Researcher: The site on this Imm51 family immunity protein from Actinomycetes mixes acidic side chains with exposed methionines and aromatic rings. How can a 75-residue minibinder satisfy both kinds of chemistry?

The target is MAESIQVHRVPRQGYDCTFYCGALGADAAIHHEGHEPNGYFLEGLLRYLDPDLAEAVELDSEAGMFSVFGKRRQMKKVQRLLSPYLHDGDRVTTALRAAEAENFQFDD

The starting binder is RPFLSRPEMRRRFRELRALLAEAGSLLQRGGEGAEEILAEVREIIARLSPEDREDFYEYLGHRYEDILRAYRELQ

A model of the two together, with the target as the first chain:
Amino acid sequence: MAESIQVHRVPRQGYDCTFYCGALGADAAIHHEGHEPNGYFLEGLLRYLDPDLAEAVELDSEAGMFSVFGKRRQMKKVQRLLSPYLHDGDRVTTALRAAEAENFQFDD
Amino acid sequence: RPFLSRPEMRRRFRELRALLAEAGSLLQRGGEGAEEILAEVREIIARLSPEDREDFYEYLGHRYEDILRAYRELQ
Repeated sequence: MAESIQVHRVPRQGYDCTFYCGALGADAAIHHEGHEPNGYFLEGLLRYLDPDLAEAVELDSEAGMFSVFGKRRQMKKVQRLLSPYLHDGDRVTTALRAAEAENFQFDD
Repeated sequence: RPFLSRPEMRRRFRELRALLAEAGSLLQRGGEGAEEILAEVREIIARLSPEDREDFYEYLGHRYEDILRAYRELQ
């Protein structure tokens, strides 16, 4: 499977942005901080990083897959925001500790 | 024919979407079990009317093609 977030056109509907969850380098850091590295966690990370964008797109994930849907520019922004976290455990750890300090609730 | 809204597409193809998500996750982890799920996907697709099959491919065809490609690469 692709190890990066994919953006695909859905004819006459818009664009979807997907990532199939599996064994990534950042997965261990996510586990260490008390979270599951699944689609719901990535939705939570999106809500933390850009709450306005998260409210503007359709969140449609499952445990095995991060999935959001919307306009092309929105999907490219989601891809840009989340991609640095997929393989960078230090970046994930920093973000999760900042979120905890802010009392942010992940719904994973 | 009238197009389906996204909520209706999601509802109509809920099972296929869930099976594809599971297959994709299994393929990320080495692929064990994906063959059985993909066999079930093929059976469900085969039972769809031509119209429903066309709607499925419009809605989820890109996911299905990516998953089939990934599966073949592991063989």

Modeller: Every structure and binding outcome here is a computational estimate, and none has been measured. Mutations are always in the binder, and the residues they touch are the target's. Each design is compared with the template, the best so far.

Researcher: What about Ala39Arg with Glu58Ala? Ala39 has no steady contact, while binder Glu58 forms a salt bridge with target Arg12.

Modeller: The pair is predicted to be strongly deleterious, and no reliable pose emerges. The lost bridge or the added arginine could be responsible.

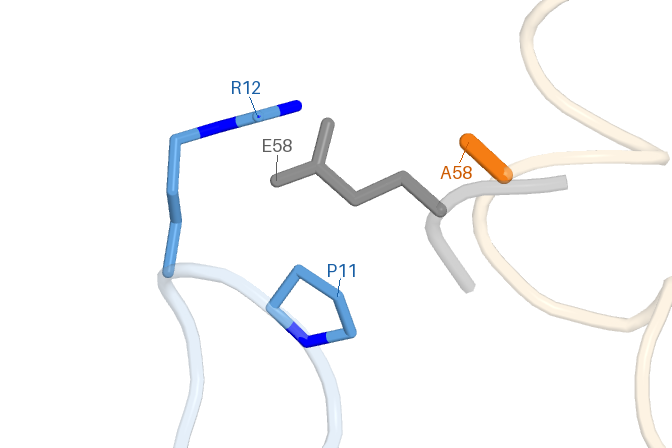
Glu58Ala near target Pro11 and Arg12, with the old side chain gray, the new orange and target residues blue. Each close-up shows one of several predicted models, with close polar atoms joined by dashes; only those that persist from model to model count as bonds in the text.

Researcher: And Gly24Tyr, Glu58Arg and His62Thr? Gly24 grazes target Met1 and Tyr20, Glu58 pairs with Arg12, and His62 lies against His8 and hydrogen-bonds to Asp16.

Modeller: This ranks worse, with an uncertain placement. Arginine might repel target Arg12, and threonine may not reach Asp16.

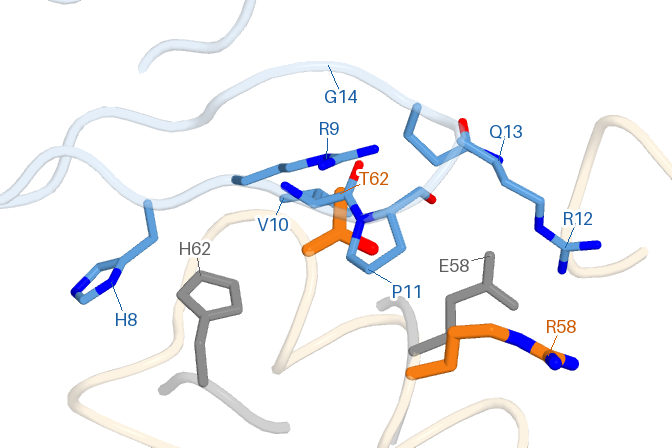
His62Thr and Glu58Arg laid onto the earlier pose, near target His8, Val10 and Arg12.

Researcher: Next are Phe3Arg and Arg63Leu. Phe3 rests on target Arg12. Arg63 bridges to Asp16, touches Met65 and hydrogen-bonds to Ser67.

Modeller: The design ranks better and becomes the template. In a shifted pose, Leu63 meets target Met1, and Arg3 lies against Arg12 despite their like charges. Leucine may suit the methionine-bearing surface, though neither mutation is isolated.

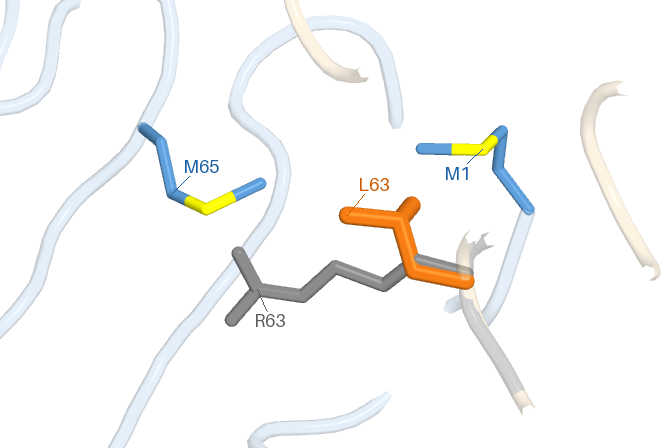
Arg63Leu with target Met1 and Met65, the old binder laid onto the new pose.

Researcher: What of Arg14Thr, Ala18Ser and Leu63Val? Arg14 pairs with target Asp60, Ala18 brushes Glu62, and Leu63 touches Met1.

Modeller: They rank far worse, leaving the pose unresolved. Threonine cannot keep the salt bridge, and valine shortens a nonpolar contact; either may matter.

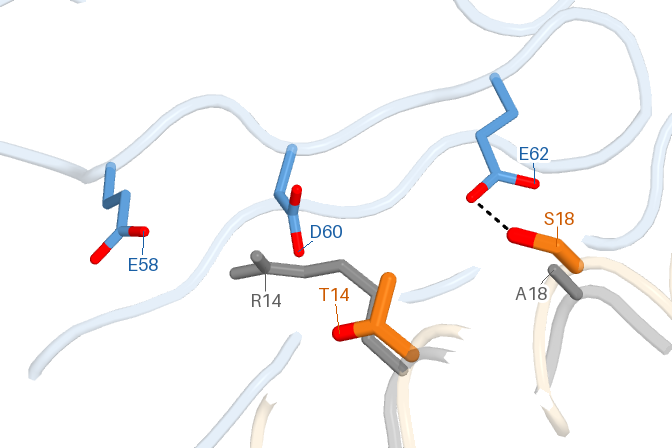
Arg14Thr and Ala18Ser near target Glu58, Asp60 and Glu62.

Researcher: Consider Arg6Gln, Gly24Val and Asp66Tyr. Arg6 makes backbone hydrogen bonds with target Arg12 and Gln13, Gly24 skims Tyr20, and Asp66 touches Met1.

Modeller: These are predicted to be deleterious, and the docking is uncertain. Possible causes include the lost arginine and crowding at position 24.

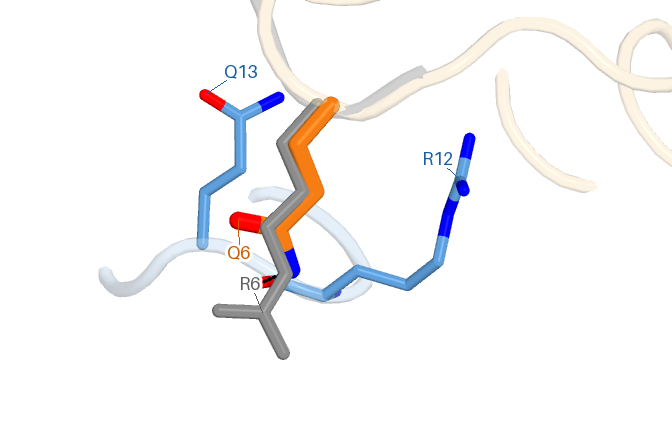
Arg6Gln beside target Arg12 and Gln13.

Researcher: How about Leu4Glu, Arg17Phe and Gln28Met? Leu4 has a backbone hydrogen bond with target Arg12. Arg17 bridges to Asp16, Asp60 and Glu62, also contacting Met65 and Ser67. Gln28 hydrogen-bonds to Tyr20.

Modeller: The set is predicted to be neutral, so the template stays. The pose shifts: Glu4 grazes target Gln13, Phe17 covers Glu62 and Met65, and Met28 lies among Met1, Glu3, Tyr20 and Gly22. New packing may offset the lost salt bridges.

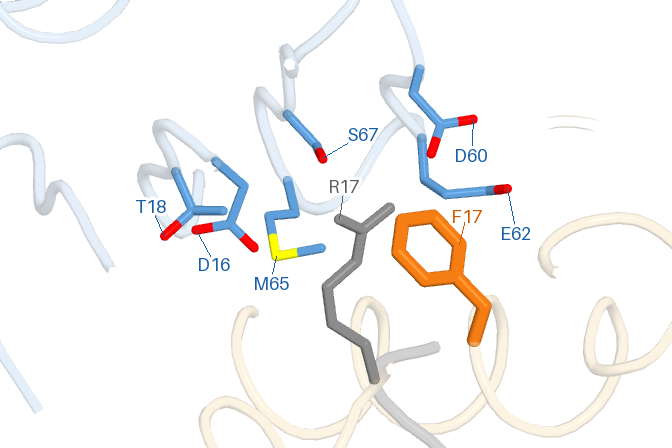
Arg17Phe among target Asp16, Asp60, Glu62 and Met65.

Researcher: And Met9Phe with Arg17Leu? Met9 rests against target Pro11, and Arg17 holds those same acids.

Modeller: That ranks far worse, without a dependable pose. Leucine may replace the bridges with less packing than phenylalanine offers, but Met9Phe could also be the cause.

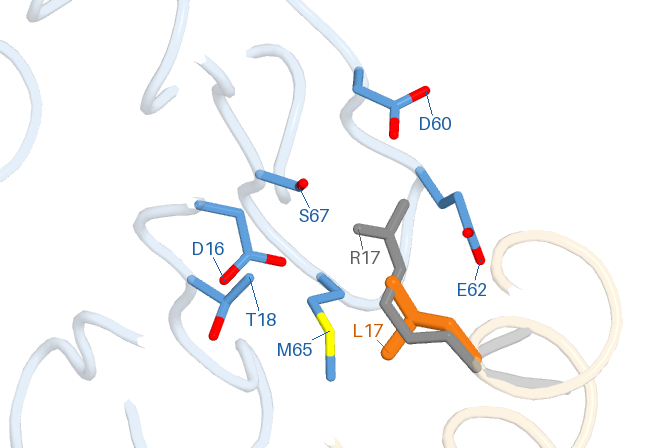
Arg17Leu laid onto the earlier pose, near target Asp16, Asp60 and Glu62.

Researcher: Take Gln28Ala, Ala34Val and Glu58Ala. Gln28 bonds to target Tyr20, Ala34 has no steady partner, and binder Glu58 now pairs with Arg9 and touches Pro11.

Modeller: These are predicted to be beneficial and are all carried forward. The pose shifts, Ala28 touches target Met1, Ala58 makes a backbone hydrogen bond with Gln13, and Val34 remains without a partner. Binder Arg6 regains its bridge to target Glu58 and its contact with Phe69. Smaller side chains may allow this seating. Glu58Ala also appeared in the first design, so its effect may depend on context, or Ala39Arg caused that drop.

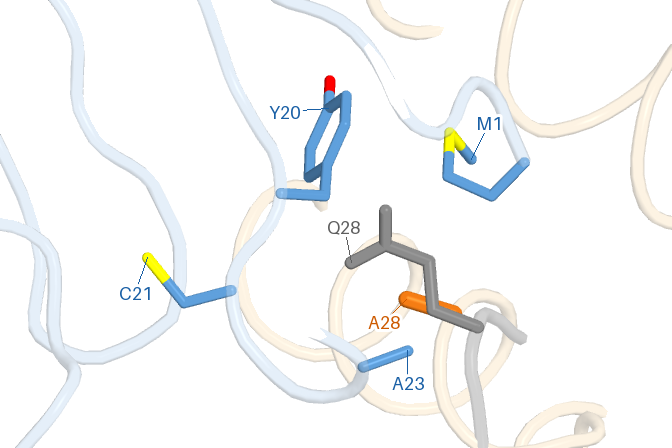
Gln28Ala near target Met1 and Tyr20, the old binder laid onto the new pose.

Researcher: What about Ser25Glu and Ala58Ile? Ser25 hydrogen-bonds to the backbone of target Cys21 and touches Gly64. Ala58 has its bond with Gln13.

Modeller: The result ranks far worse, and its placement is unreliable. Both residues approach the target closely, so larger ones may not fit.

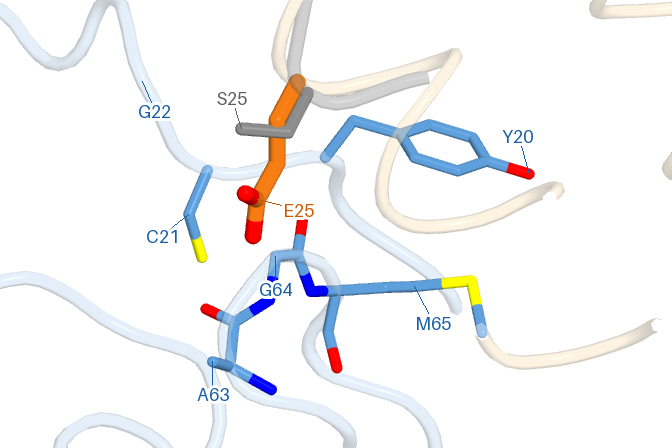
Ser25Glu laid onto the earlier pose, near target Cys21 and Gly64.

Researcher: Then Arg6Leu with His62Tyr? Arg6 engages target Gln13, Glu58 and Phe69. His62 lies against His8 and Val10 and bonds to Asp16.

Modeller: Together they are predicted to be strongly deleterious, with no settled pose. Leucine cannot make arginine's polar contacts, and tyrosine may be too long for histidine's niche.

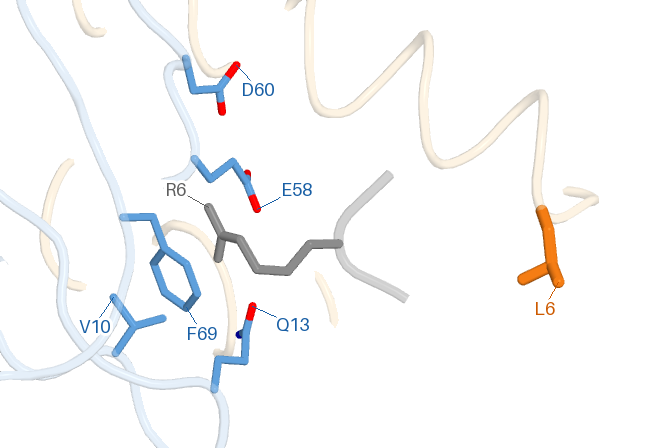
Arg6Leu laid onto the earlier pose, near target Gln13, Glu58 and Phe69.

Researcher: And Ser25Gly with Ala70Val? Ser25 bonds to target Cys21, and Ala70 touches Met1.

Modeller: This ranks far worse. Val70 still touches target Met1, but Gly25 only brushes Tyr20 and Gly22. Losing the hydroxyl's bond is a plausible cause, and both residues are less favorable in a helix.

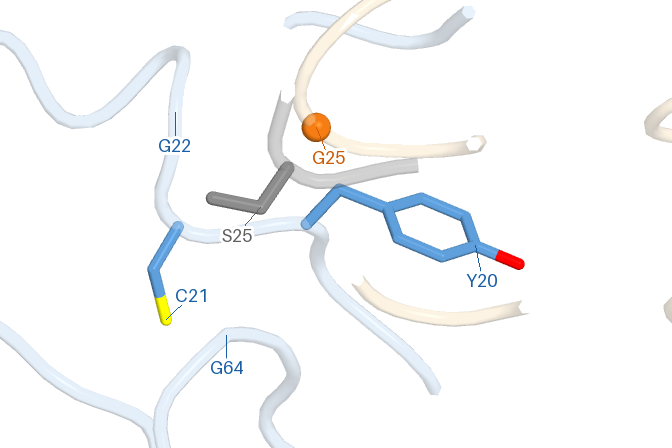
Ser25Gly near target Tyr20, Cys21, Gly22 and Gly64.

Researcher: What of Arg42Glu, Asp52Glu and Leu60Met, where no old residue steadily touches the target?

Modeller: The combination ranks better and becomes the template. The new residues have no steady contacts either, though binder Arg6 gains a bridge to target Asp60 and Ala21 meets Gly64. Any effect is presumably indirect, since contacts at the mutated positions do not explain it.

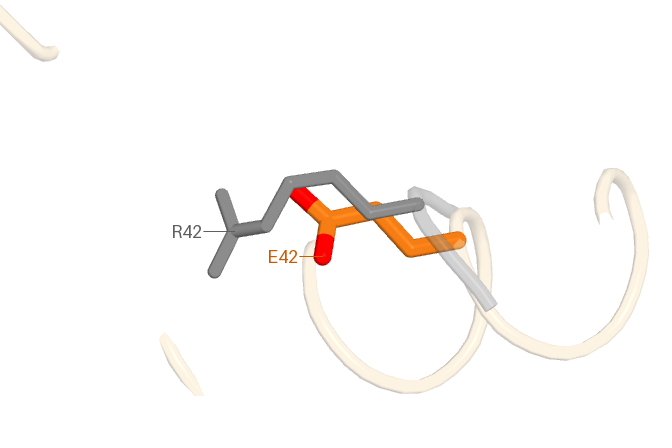
Arg42Glu, with no target residue close enough to draw.

Researcher: Next, Met9Gln, Leu26Ala and Ala70Leu. Met9 grazes target Gln13, Leu26 has no steady partner, and Ala70 touches Met1.

Modeller: They are predicted to be strongly deleterious. Leu70 keeps target Met1, while Gln9 and Ala26 lack steady contacts. Binder Arg1 reaches target Asp60 and Phe69, but Arg6 loses Gln13, Glu58 and Asp60, which may explain the drop.

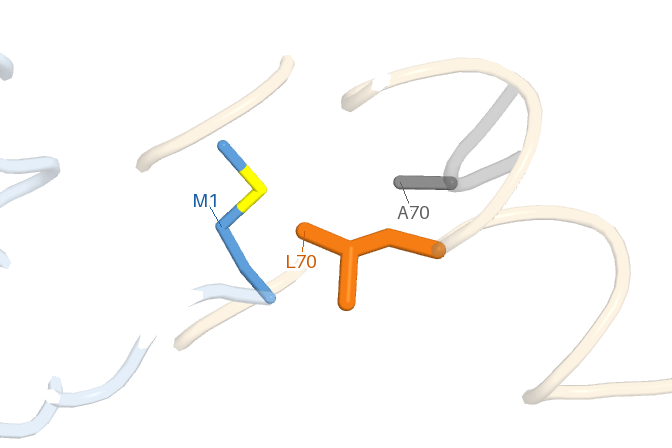
Ala70Leu beside target Met1.

Researcher: Suppose Met9Gln and Ala70Leu come instead with Glu40Arg, another position without steady target contact?

Modeller: That also ranks far worse, in a different pose. Gln9 hydrogen-bonds to target Gln13, Leu70 loses Met1, and Arg40 finds no partner. The new bond apparently cannot compensate for the rearrangement.

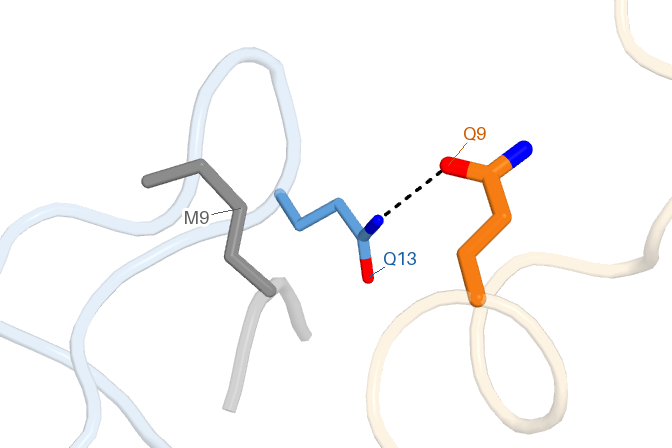
Met9Gln with target Gln13, the old binder laid onto the new pose.

Researcher: And Met9Gln, Leu26Ala and Glu40Arg, leaving Ala70 against target Met1?

Modeller: Again the design ranks far worse and docks differently. Gln9 bonds to target Gln13, while Ala26 and Arg40 have no steady contacts. Met9Gln is common to all three designs, which makes it a suspect, but it never appears alone.

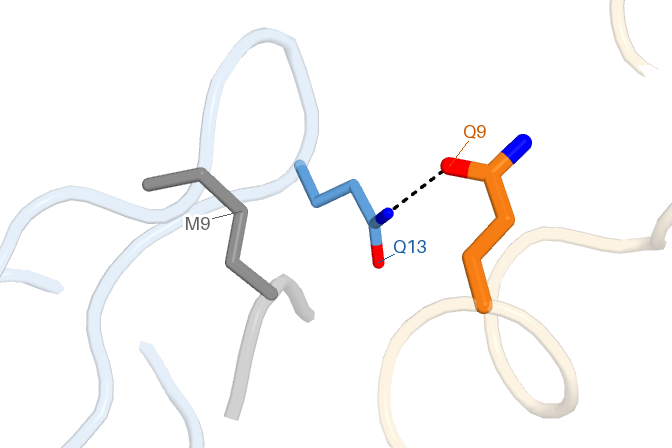
Met9Gln beside target Gln13, with the old binder overlaid on this design's pose.

Researcher: How about Arg3Gln, Arg10Met and His62Arg? Arg3 sits near target Arg12. Arg10 bridges to Glu58 and Asp60 and bonds to the Leu59 backbone. His62 contacts His8, Val10 and Asp16.

Modeller: These are predicted to be strongly deleterious, with no trustworthy pose. Relieving repulsion at position 3 probably cannot repay losing Arg10's bridges and His62's fit.

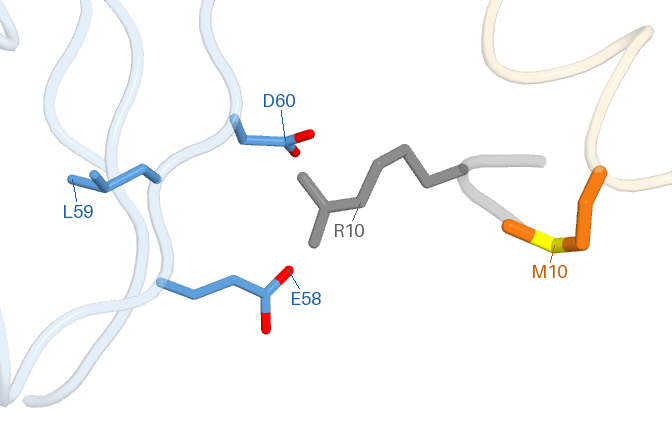
Arg10Met laid onto the earlier pose, near target Glu58, Leu59 and Asp60.

Researcher: Consider Arg10Asn, Ala58Ser and Ile67Lys. Arg10 holds those acids, Ala58 bonds with target Gln13, and Ile67 rests on Tyr20.

Modeller: The design ranks far worse, and the pose is unresolved. Asparagine, like methionine, lacks arginine's charge, and lysine may suit the ring less than isoleucine does.

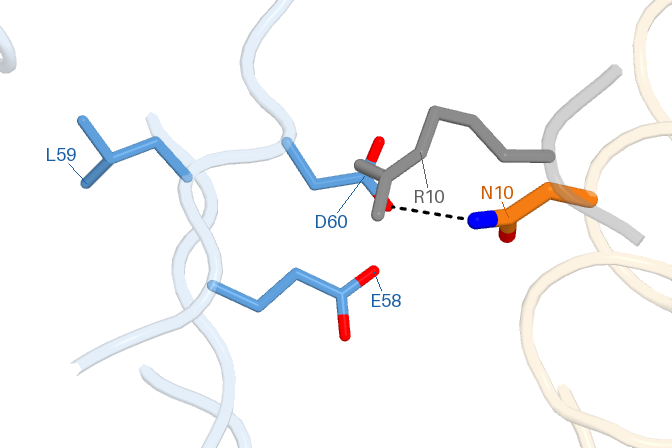
Arg10Asn near target Glu58, Leu59 and Asp60.

Researcher: What about Arg17Lys, Ala21Arg and Arg29His? Arg17 engages target Asp60, Glu62 and Ser67. Ala21 nestles against Glu62, Gly64 and Met65, and Arg29 touches Gly22.

Modeller: They are predicted to be strongly deleterious, with uncertain docking. Lysine keeps the charge but not arginine's flat bonding group, and Arg21 may overfill alanine's space.

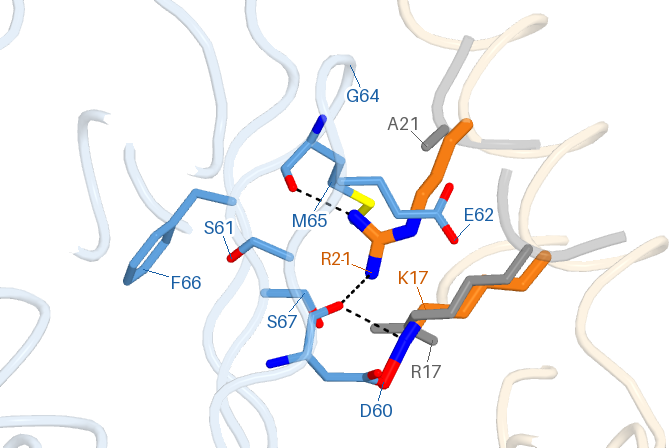
Arg17Lys and Ala21Arg near target Asp60, Glu62, Gly64 and Met65.

Researcher: Which design is best overall?

Modeller: The one carrying Phe3Arg, Gln28Ala, Ala34Val, Arg42Glu, Asp52Glu, Glu58Ala, Leu60Met and Arg63Leu. It ranks far better than the start, with a confidently predicted interface.

Its sequence is RPRLSRPEMRRRFRELRALLAEAGSLLARGGEGVEEILAEVEEIIARLSPEEREDFYAYMGHLYEDILRAYRELQ

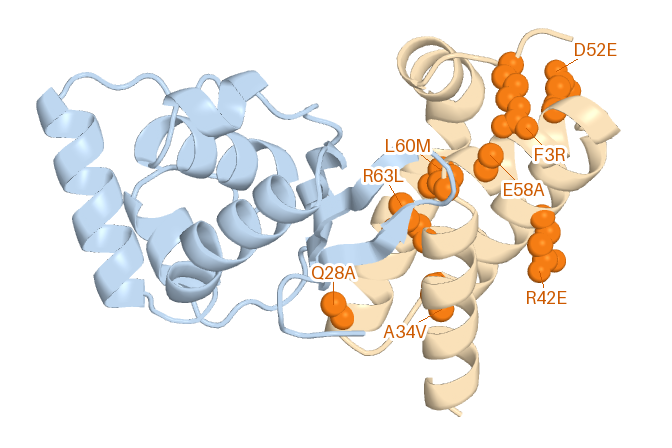
The final complex, target pale blue and binder pale orange, with side chains that differ from the start as orange spheres.

Researcher: So what does this target want?

Modeller: The predictions favor arginines at binder positions 6, 10 and 17, facing the target's acidic stretch of Glu58, Asp60 and Glu62, although Phe17 is tolerated in one combination. They favor Ser25 bonding to the backbone of target Cys21, and His62 bonding to target Asp16. Nonpolar binder residues complete the fit: Leu63 on target Met65, Ile67 on Tyr20, and Leu27, Ala28 and Ala70 on Met1.

They disfavor removing Arg10's charge, enlarging the alanines at 21, 58 and 70, and replacing Met9, Ser25 or His62. Because the mutations come in groups, each preference for a single position remains an inference.